Scientist: The target is PTS sugar transporter subunit IIB, from the Terrabacteria group.

Target sequence: MMNIVLACQYGASTDLLAVKMQEAAKRLQLDAVINAYSFTRLEQVVDAADLVLLGPQIRFKKKTLQEQFKDRNVEIMVVNTVDYGMLNGEKVLLDAIAEIQKKENRNSH

Starting minibinder: QRLLELYEKILKDYIKFAKLFERAKIKTPEDLYRFAKRRGLEKIYEDGGVLYIYRREDTVFTLVFDEEEDEYEPTAELLSPEELENQ

Folding the sequences together gives this model.
């Protein structure tokens, strides 16, 4: 089961994107769970996450968060701005899964 | 899902304006200003070349300078009712 954390500053678009991602996971029969959080809550959830997705409005925090969590085995990725604005949950989900699979391949050897 | 059903009307309007914003290919603060003026958007915030925010009802249009890419990044976002009250 893949655990995807979606973090942003604002709630409504992030929550709606997470719902659309979860609907896509169900439709595509993918074993993924998507949960949305304020980025201020990341410390509390990051250890259970396979990938953290940042909303585009907080992309400038990526470097700081990568440094903060450098000793945690977690990848951080910024959601594509158009996909976020259009609430394209399927595209965001597939890109996230591809990133998780790249991480797992690196760790296998 | 139920959240999507509750927001159905608002989502339709939001997607319409998000498409218009994406098609406008906003790259500079002047591009955003012209888009906002044509659409009657309200300016919410401006910070010396770094951050510009305009609003139409539940929809916020943001332009943020990305220092790593040396370019502006435009974003459309839907606000919750609670977020609207805090503005």
């Amino acid at each position: 089961m893949m655990n995807i954390v979606l973090a942003c500053q604002y709630g409504a678009s992030t929550d709606l994107l997470a719902v659309k991602m979860q609907e896509a996971a169900k439709r595509l029969q993918l074993d993924a769970v998507i949960n949305a959080y304020s980025f201020t809550r990341l410390e509390q959830v990051v250890d259970a996450a396979d990938l953290v997705l940042l909303g585009p409005q907080i992309r400038f925090k990526k470097k700081t968060l990568q440094e903060q969590f450098k000793d945690r085995n977690v990848e951080i990725m910024v959601v594509n701005t158009v996909d976020y604005g259009m609430l394209n949950g399927e595209k965001v989900l597939l890109d996230a899964i591809a990133e998780i699979q790249k991480k797992e391949n690196r760790n296998s050897h | 899902q139920r959240l999507l059903e509750l927001y159905e009307k608002i989502l339709k309007d939001y997607i319409k304006f998000a498409k218009l914003f994406e098609r406008a290919k906003i790259k500079t603060p002047e591009d955003l200003y012209r888009f906002a003026k044509r659409r009657g958007l309200e300016k919410i915030y401006e910070d010396g070349g770094v951050l510009y925010i305009y609003r139409r009802e539940d929809t916020v249009f943001t332009l943020v300078f990305d220092e790593e890419e040396d370019e502006y990044e435009p974003t459309a976002e839907l606000l919750s009712p609670e977020e609207l009250e805090n503005q």

Colleague: All structures and outcomes here are computed predictions, with no experimental confirmation.

Scientist: How does predicted affinity change with leucine in place of the binder's Lys19 and tryptophan in place of its Glu68?

Colleague: Predicted affinity falls, so the starting design remains the incumbent, our best so far. Charged residues in the first helix and a loop become hydrophobic, but neither binder is placed reliably on the target, so contacts cannot explain the drop.

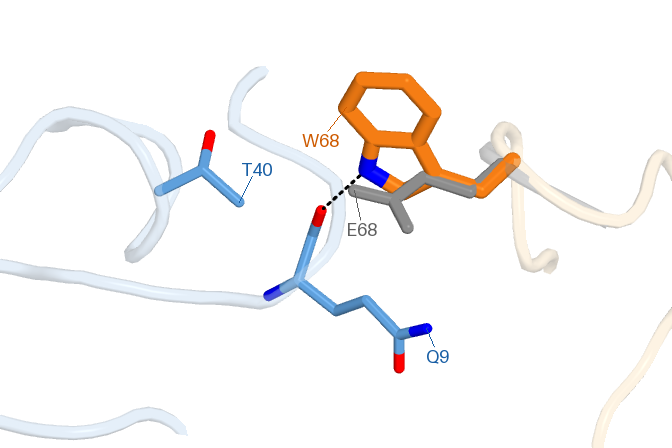
Tryptophan (orange) in place of Glu68 (gray), with target Gln9 and Thr40 (blue) and the old binder overlaid on the new pose. Dashes in these pictures mark polar contacts in a single prediction; the text follows the consensus of the predictions, so the two can differ.

Scientist: How would you classify threonine in place of Glu77?

Colleague: Affinity-reducing, by prediction. The fourth strand trades a negative charge for a short, neutral side chain, and the binding mode stays uncertain. The mutation is dropped.

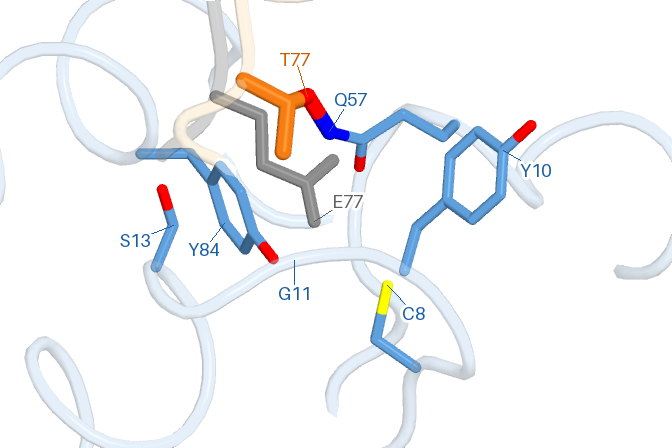
Threonine in place of Glu77, with target Tyr10, Ser13, Gln57 and Tyr84.

Scientist: What's the likely effect of tyrosine in place of Glu68 and aspartate in place of Glu77?

Colleague: Likely a loss in predicted binding, so neither is kept. The loop gains a ring and the strand's acid shortens, with no dependable interface to interpret.

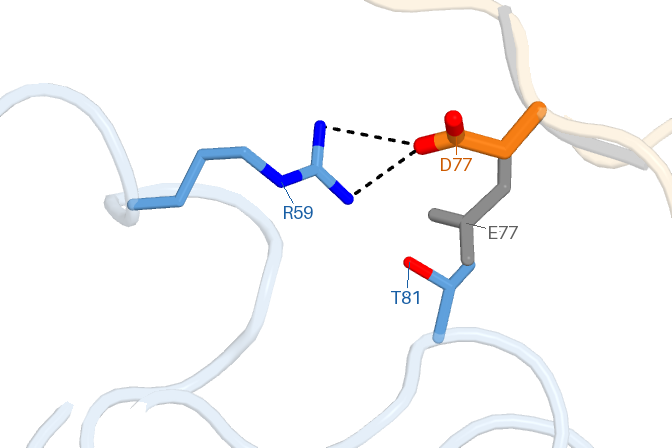
Aspartate in place of Glu77, with target Arg59 and Thr81 and the old binder overlaid on the new pose.

Scientist: With leucine in place of Glu77 and arginine in place of Leu78, would the complex be more or less stable?

Colleague: Less stable, as modelled, and the incumbent stands. The fourth strand loses an acid and gains a base next door, but what they would face is unresolved.

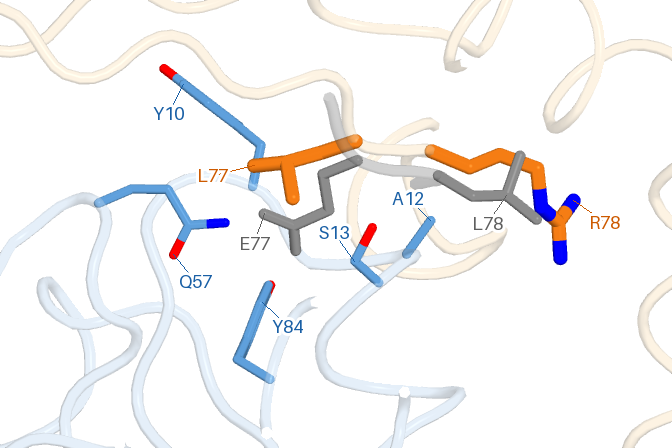
Leucine and arginine in place of Glu77 and Leu78, with target Tyr10, Ser13 and Tyr84 and the old binder overlaid on the new pose.

Scientist: Describe the change with methionine in place of Lys19 and asparagine in place of Thr75.

Colleague: Predicted affinity falls, and both are discarded. The first helix loses a charge and the fourth strand a sheet-favoring residue. No trustworthy pose links either to the result.

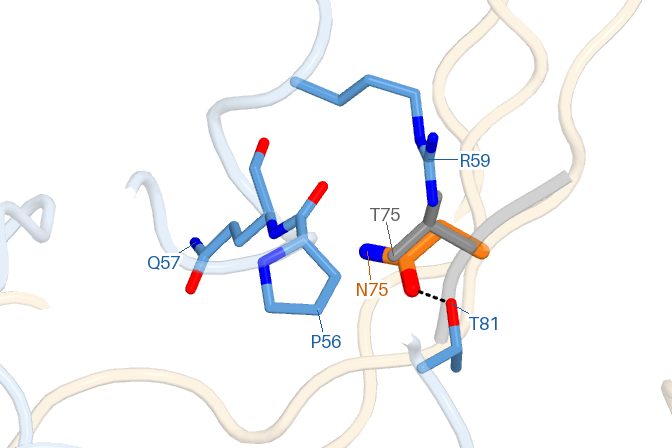
Asparagine in place of Thr75, with target Pro56, Gln57 and Arg59 and the old binder overlaid on the new pose.

Scientist: Classify the design with glutamate in place of Leu4 and histidine in place of Leu11.

Colleague: It is predicted to be affinity-reducing and is set aside. Two leucines in the first helix become polar, which might disturb packing, though the docking remains uncertain.

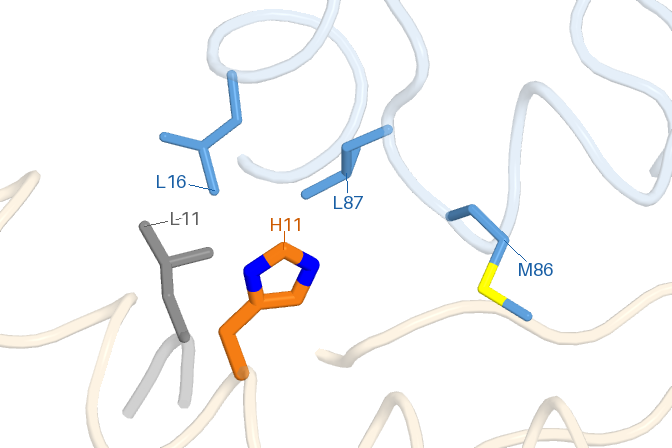
Histidine in place of Leu11, with target Leu16, Met86 and Leu87.

Scientist: What's likely with leucine in place of Ala18 and serine in place of Glu83?

Colleague: A loss in binding is expected, leaving the starting design as incumbent. The first helix gains bulk and the third loses an acid, again without reliable contacts to explain it.

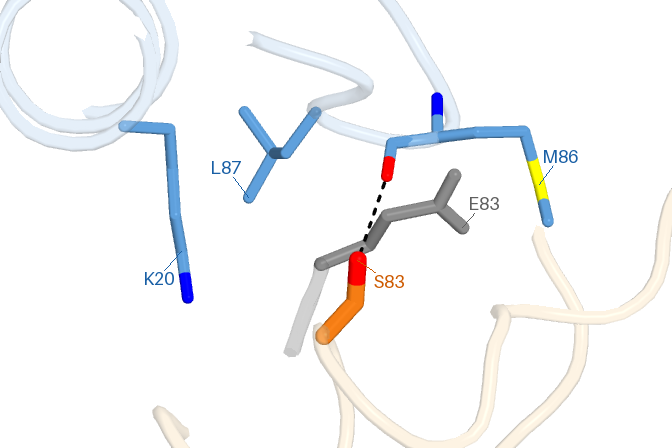
Serine in place of Glu83, with target Lys20, Met86 and Leu87 and the old binder overlaid on the new pose.

Scientist: Would glutamate in place of Ile53 and leucine in place of Glu73 make the complex more or less stable?

Colleague: More stable, by prediction, and this becomes the incumbent. The binder now has a credible pose. Its Leu73, on the fourth strand, rests against target Thr81, whose methyl group may suit leucine better than an acid. Glu53, on the second strand, makes no consistent target contact, but the two effects cannot be separated.

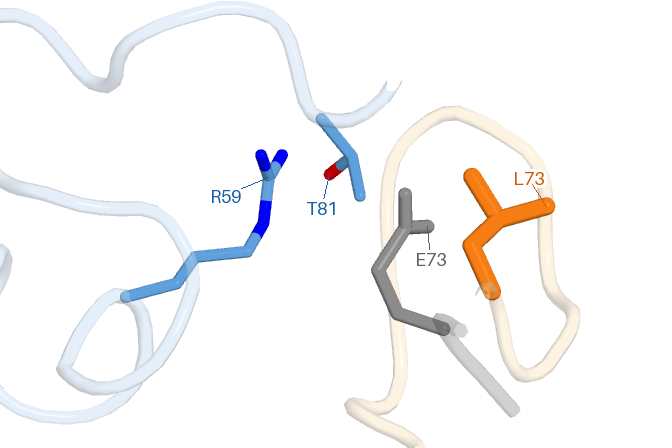
Leucine in place of Glu73, with target Arg59 and Thr81.

Scientist: How does predicted affinity respond to histidine in place of Ile10?

Colleague: Predicted affinity rises sharply, and the mutation is kept. Isoleucine, in the first helix, only grazes target Ser13, Leu16 and Leu87. Histidine lies against Leu87 and hydrogen-bonds to Ser13 and the target's Gly85 backbone, suggesting that its ring satisfies polar groups a hydrocarbon cannot.

Other contacts shift too. Binder Glu77 gains hydrogen bonds to the backbone of target Ser13 and Thr14, target Gln57 exchanges binder Val64 and Thr75 for Thr62, and binder Ile15 leaves target Met86.

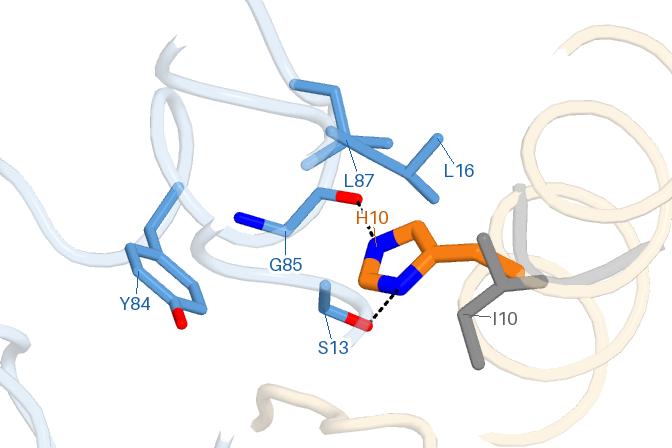
Histidine in place of Ile10, with target Ser13, Leu16, Gly85 and Leu87.

Scientist: How would you classify tyrosine in place of Leu51 with asparagine in place of Glu69?

Colleague: Affinity-enhancing in the prediction, so both carry forward. On the second strand, Leu51 only brushes target Gln57 and Phe60, whereas tyrosine settles against Phe60, plausibly a favorable aromatic pairing. Loop position 69 has no lasting target contact either way, though it may still contribute. Binder Leu3, His10 and Ile15 gain packing with target Leu16, Ser13 and Met86, respectively, while binder Thr62 and Asp66 release target Gln57 and Thr81.

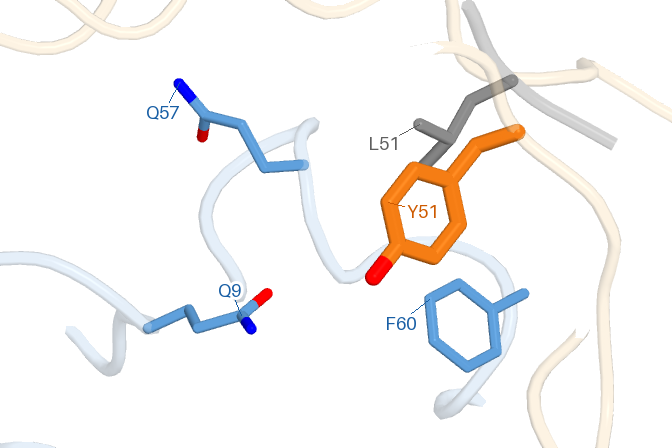
Tyrosine in place of Leu51, with target Gln9, Gln57 and Phe60.

Scientist: What's the likely effect of leucine in place of Tyr7 and valine in place of His10?

Colleague: Likely a large loss in predicted binding, so the incumbent stays. Its first helix sets Tyr7 against target Lys20 and Leu87, while His10 hydrogen-bonds to target Ser13 and Gly85. Valine's side chain cannot make those bonds, and leucine offers less surface than tyrosine. Either could explain why the pose becomes unreliable.

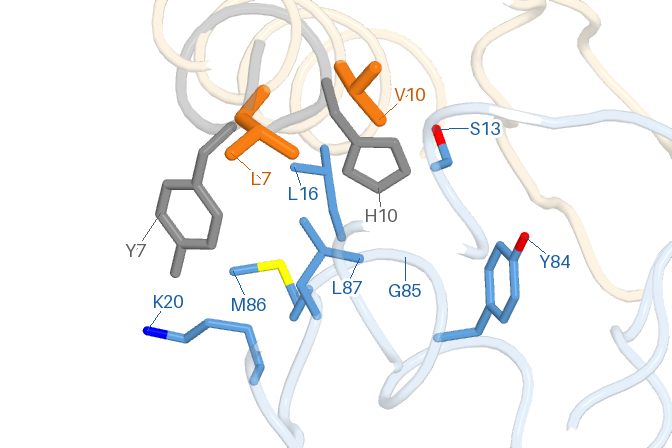
Leucine and valine in place of Tyr7 and His10, overlaid on the earlier pose, with target Ser13, Lys20, Gly85 and Leu87.

Scientist: With tryptophan in place of Glu53 and isoleucine in place of Val64, is the complex more or less stable?

Colleague: Far less stable, as computed, and neither is kept. In the incumbent, Glu53 now hydrogen-bonds to target Tyr10, and third-strand Val64 fits against target Pro56, Gln57 and Arg59. The new design has no convincing placement, perhaps because of the added bulk or the missing acid.

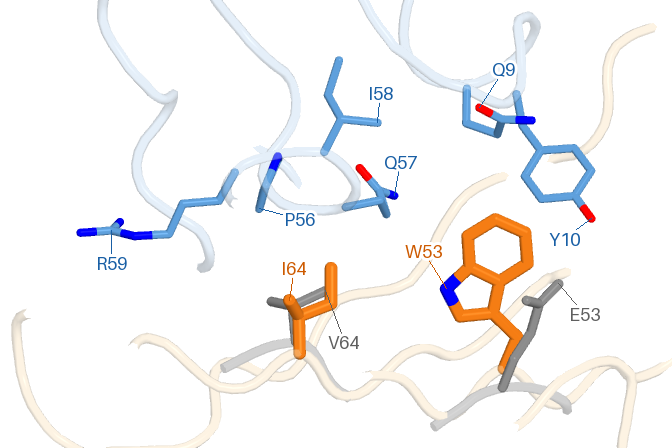
Tryptophan and isoleucine in place of Glu53 and Val64, with target Tyr10, Pro56, Gln57 and Arg59.

Scientist: Describe the change with tyrosine in place of Thr75 and glutamine in place of Leu78.

Colleague: Predicted affinity falls steeply, and the incumbent holds. On its fourth strand, Thr75 touches target Pro56, and the Leu78 backbone hydrogen-bonds to target Ala12 and Ser13. After mutation, the docking is uncertain. Glutamine retains those backbone groups, so any harm from it is presumably indirect, while tyrosine may crowd the site.

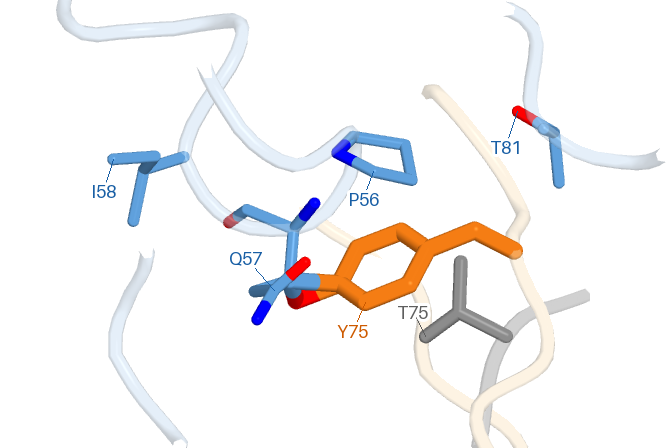
Tyrosine in place of Thr75, with target Pro56, Gln57 and Thr81.

Scientist: Classify phenylalanine in place of Leu6 with tyrosine in place of Asp66.

Colleague: Strongly affinity-reducing, by prediction, so both are dropped. First-helix Leu6 meets target Leu16, and third-strand Asp66 forms a salt bridge with target Arg59. With the two rings, no reliable pose remains. Losing the charge pair is a plausible cause, but phenylalanine could also fit poorly.

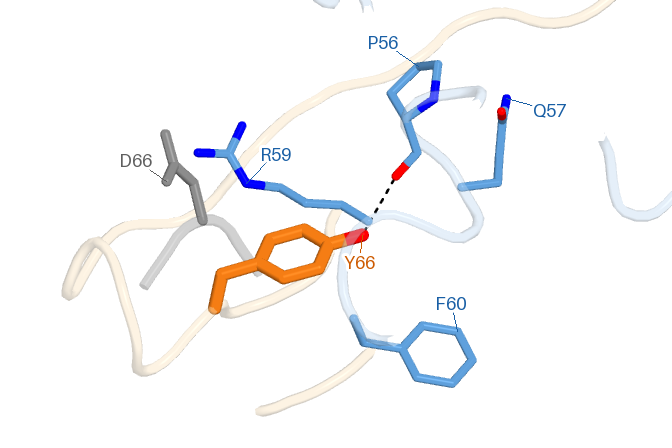
Tyrosine in place of Asp66, with target Gln57, Arg59 and Phe60.

Scientist: What's likely with methionine in place of Leu3 and threonine in place of Glu77?

Colleague: Likely a gain in predicted binding, making a new incumbent. In the first helix, methionine keeps leucine's contact with target Leu16 and also reaches Val19. Glu77 hydrogen-bonds to target Ser13, Thr14, Gln57 and Tyr84; threonine keeps only the Tyr84 bond and nestles among target Tyr10, Gln57 and Tyr84. The binder's Phe65 backbone also gains a bond to target Arg59.

Avoiding a partly buried charge might offset the lost bonds. However, this threonine alone scores worse in the starting design, so either context matters or methionine supplies the gain.

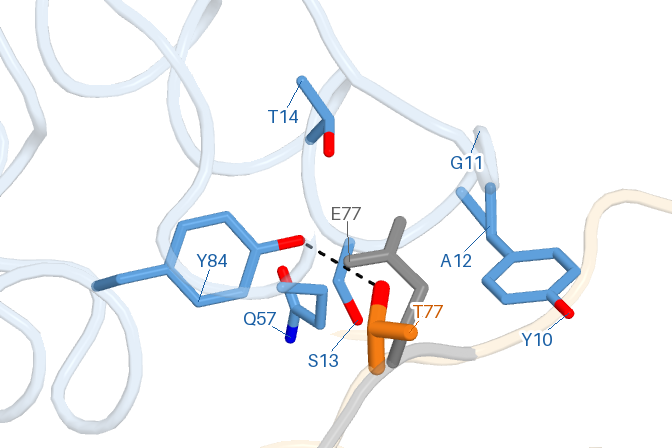
Threonine in place of Glu77, with target Tyr10, Ser13, Thr14, Gln57 and Tyr84.

Scientist: Would isoleucine in place of Val64 and alanine in place of Glu83 make the complex more or less stable?

Colleague: Less stable in the model, so the incumbent remains. Isoleucine adds target Pro56 to valine's contacts with Gln57 and Arg59, but binder Phe65 loses its bond to Arg59. Third-helix Glu83 leans on target Tyr10 and hydrogen-bonds to the Gly11 backbone, whereas alanine scarcely reaches Tyr10. Those losses may outweigh the extra packing.

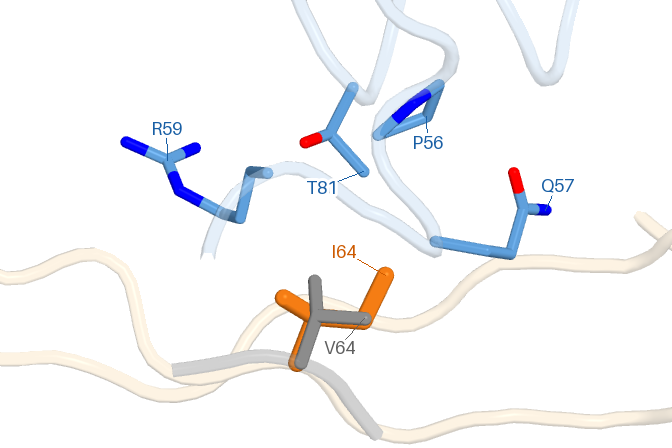
Isoleucine in place of Val64, with target Pro56, Gln57 and Arg59.

Scientist: How does predicted affinity change with methionine in place of Leu79 and threonine in place of Ser80?

Colleague: Predicted affinity rises, and both loop mutations are kept. Methionine, like leucine, sits against target Tyr10. Serine only skims target Ala12, while threonine meets both Gly11 and Ala12, perhaps thanks to its extra methyl group. Binder Arg55 gains a hydrogen bond to target Tyr10, and binder Leu78 pairs backbones with target Ser13, although binder Phe65 loses its bond to target Arg59.

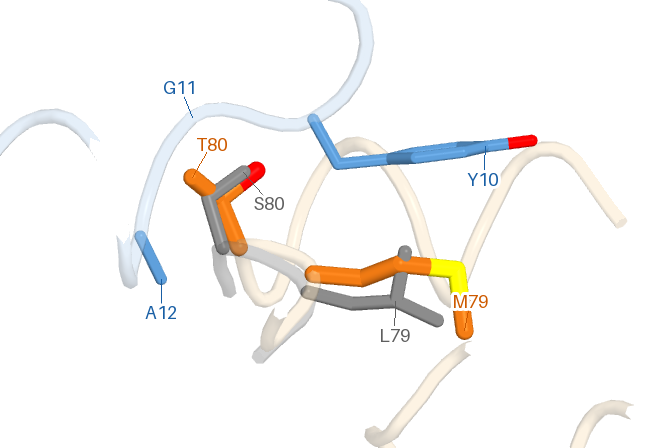
Methionine and threonine in place of Leu79 and Ser80, with target Tyr10, Gly11 and Ala12.

Scientist: Which design is best overall?

Colleague: This incumbent, which is predicted to be far better than the start and has a confidently modelled interface. It carries Met3, His10, Tyr51, Glu53, Asn69, Leu73, Thr77, Met79 and Thr80.

Its sequence: QRMLELYEKHLKDYIKFAKLFERAKIKTPEDLYRFAKRRGLEKIYEDGGVYYEYRREDTVFTLVFDEENDEYLPTATLMTPEELENQ

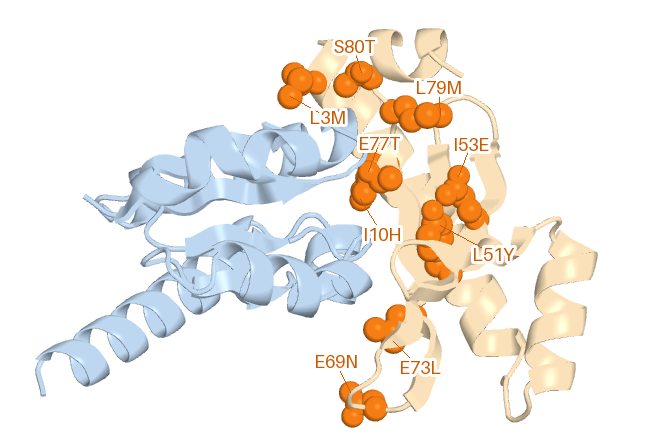
The final complex, with the target pale blue, the binder pale orange and side chains that differ from the start as orange spheres.

Scientist: What does this target want from a binder?

Colleague: The predictions most clearly favor histidine at binder position 10, bonding to target Ser13 and the backbone around Gly85. It is the only gain traced to a single mutation. Around it, they favor hydrophobic or aromatic residues at 3, 6, 7, 11, 14 and 15, covering target Leu16, Met86 and Leu87.

On the binder's sheet, they favor an aromatic at 51 against target Phe60, leucine at 73 against target Thr81, and compact residues at 64, 75 and 77 around target Gln57. Binder acids at 46, 47, 66 and 67 pair with target Lys61, Arg59 and Lys63. The binder's Leu78 backbone, Arg55, Met79, Thr80 and Glu83 hold the target stretch from Tyr10 to Ser13.

The predictions disfavor aliphatic residues at binder position 10. They also caution against smaller side chains at 7 or 83, replacing Leu78, and extra bulk at 6, 53, 64, 66 or 75, though those warnings rest on paired mutations.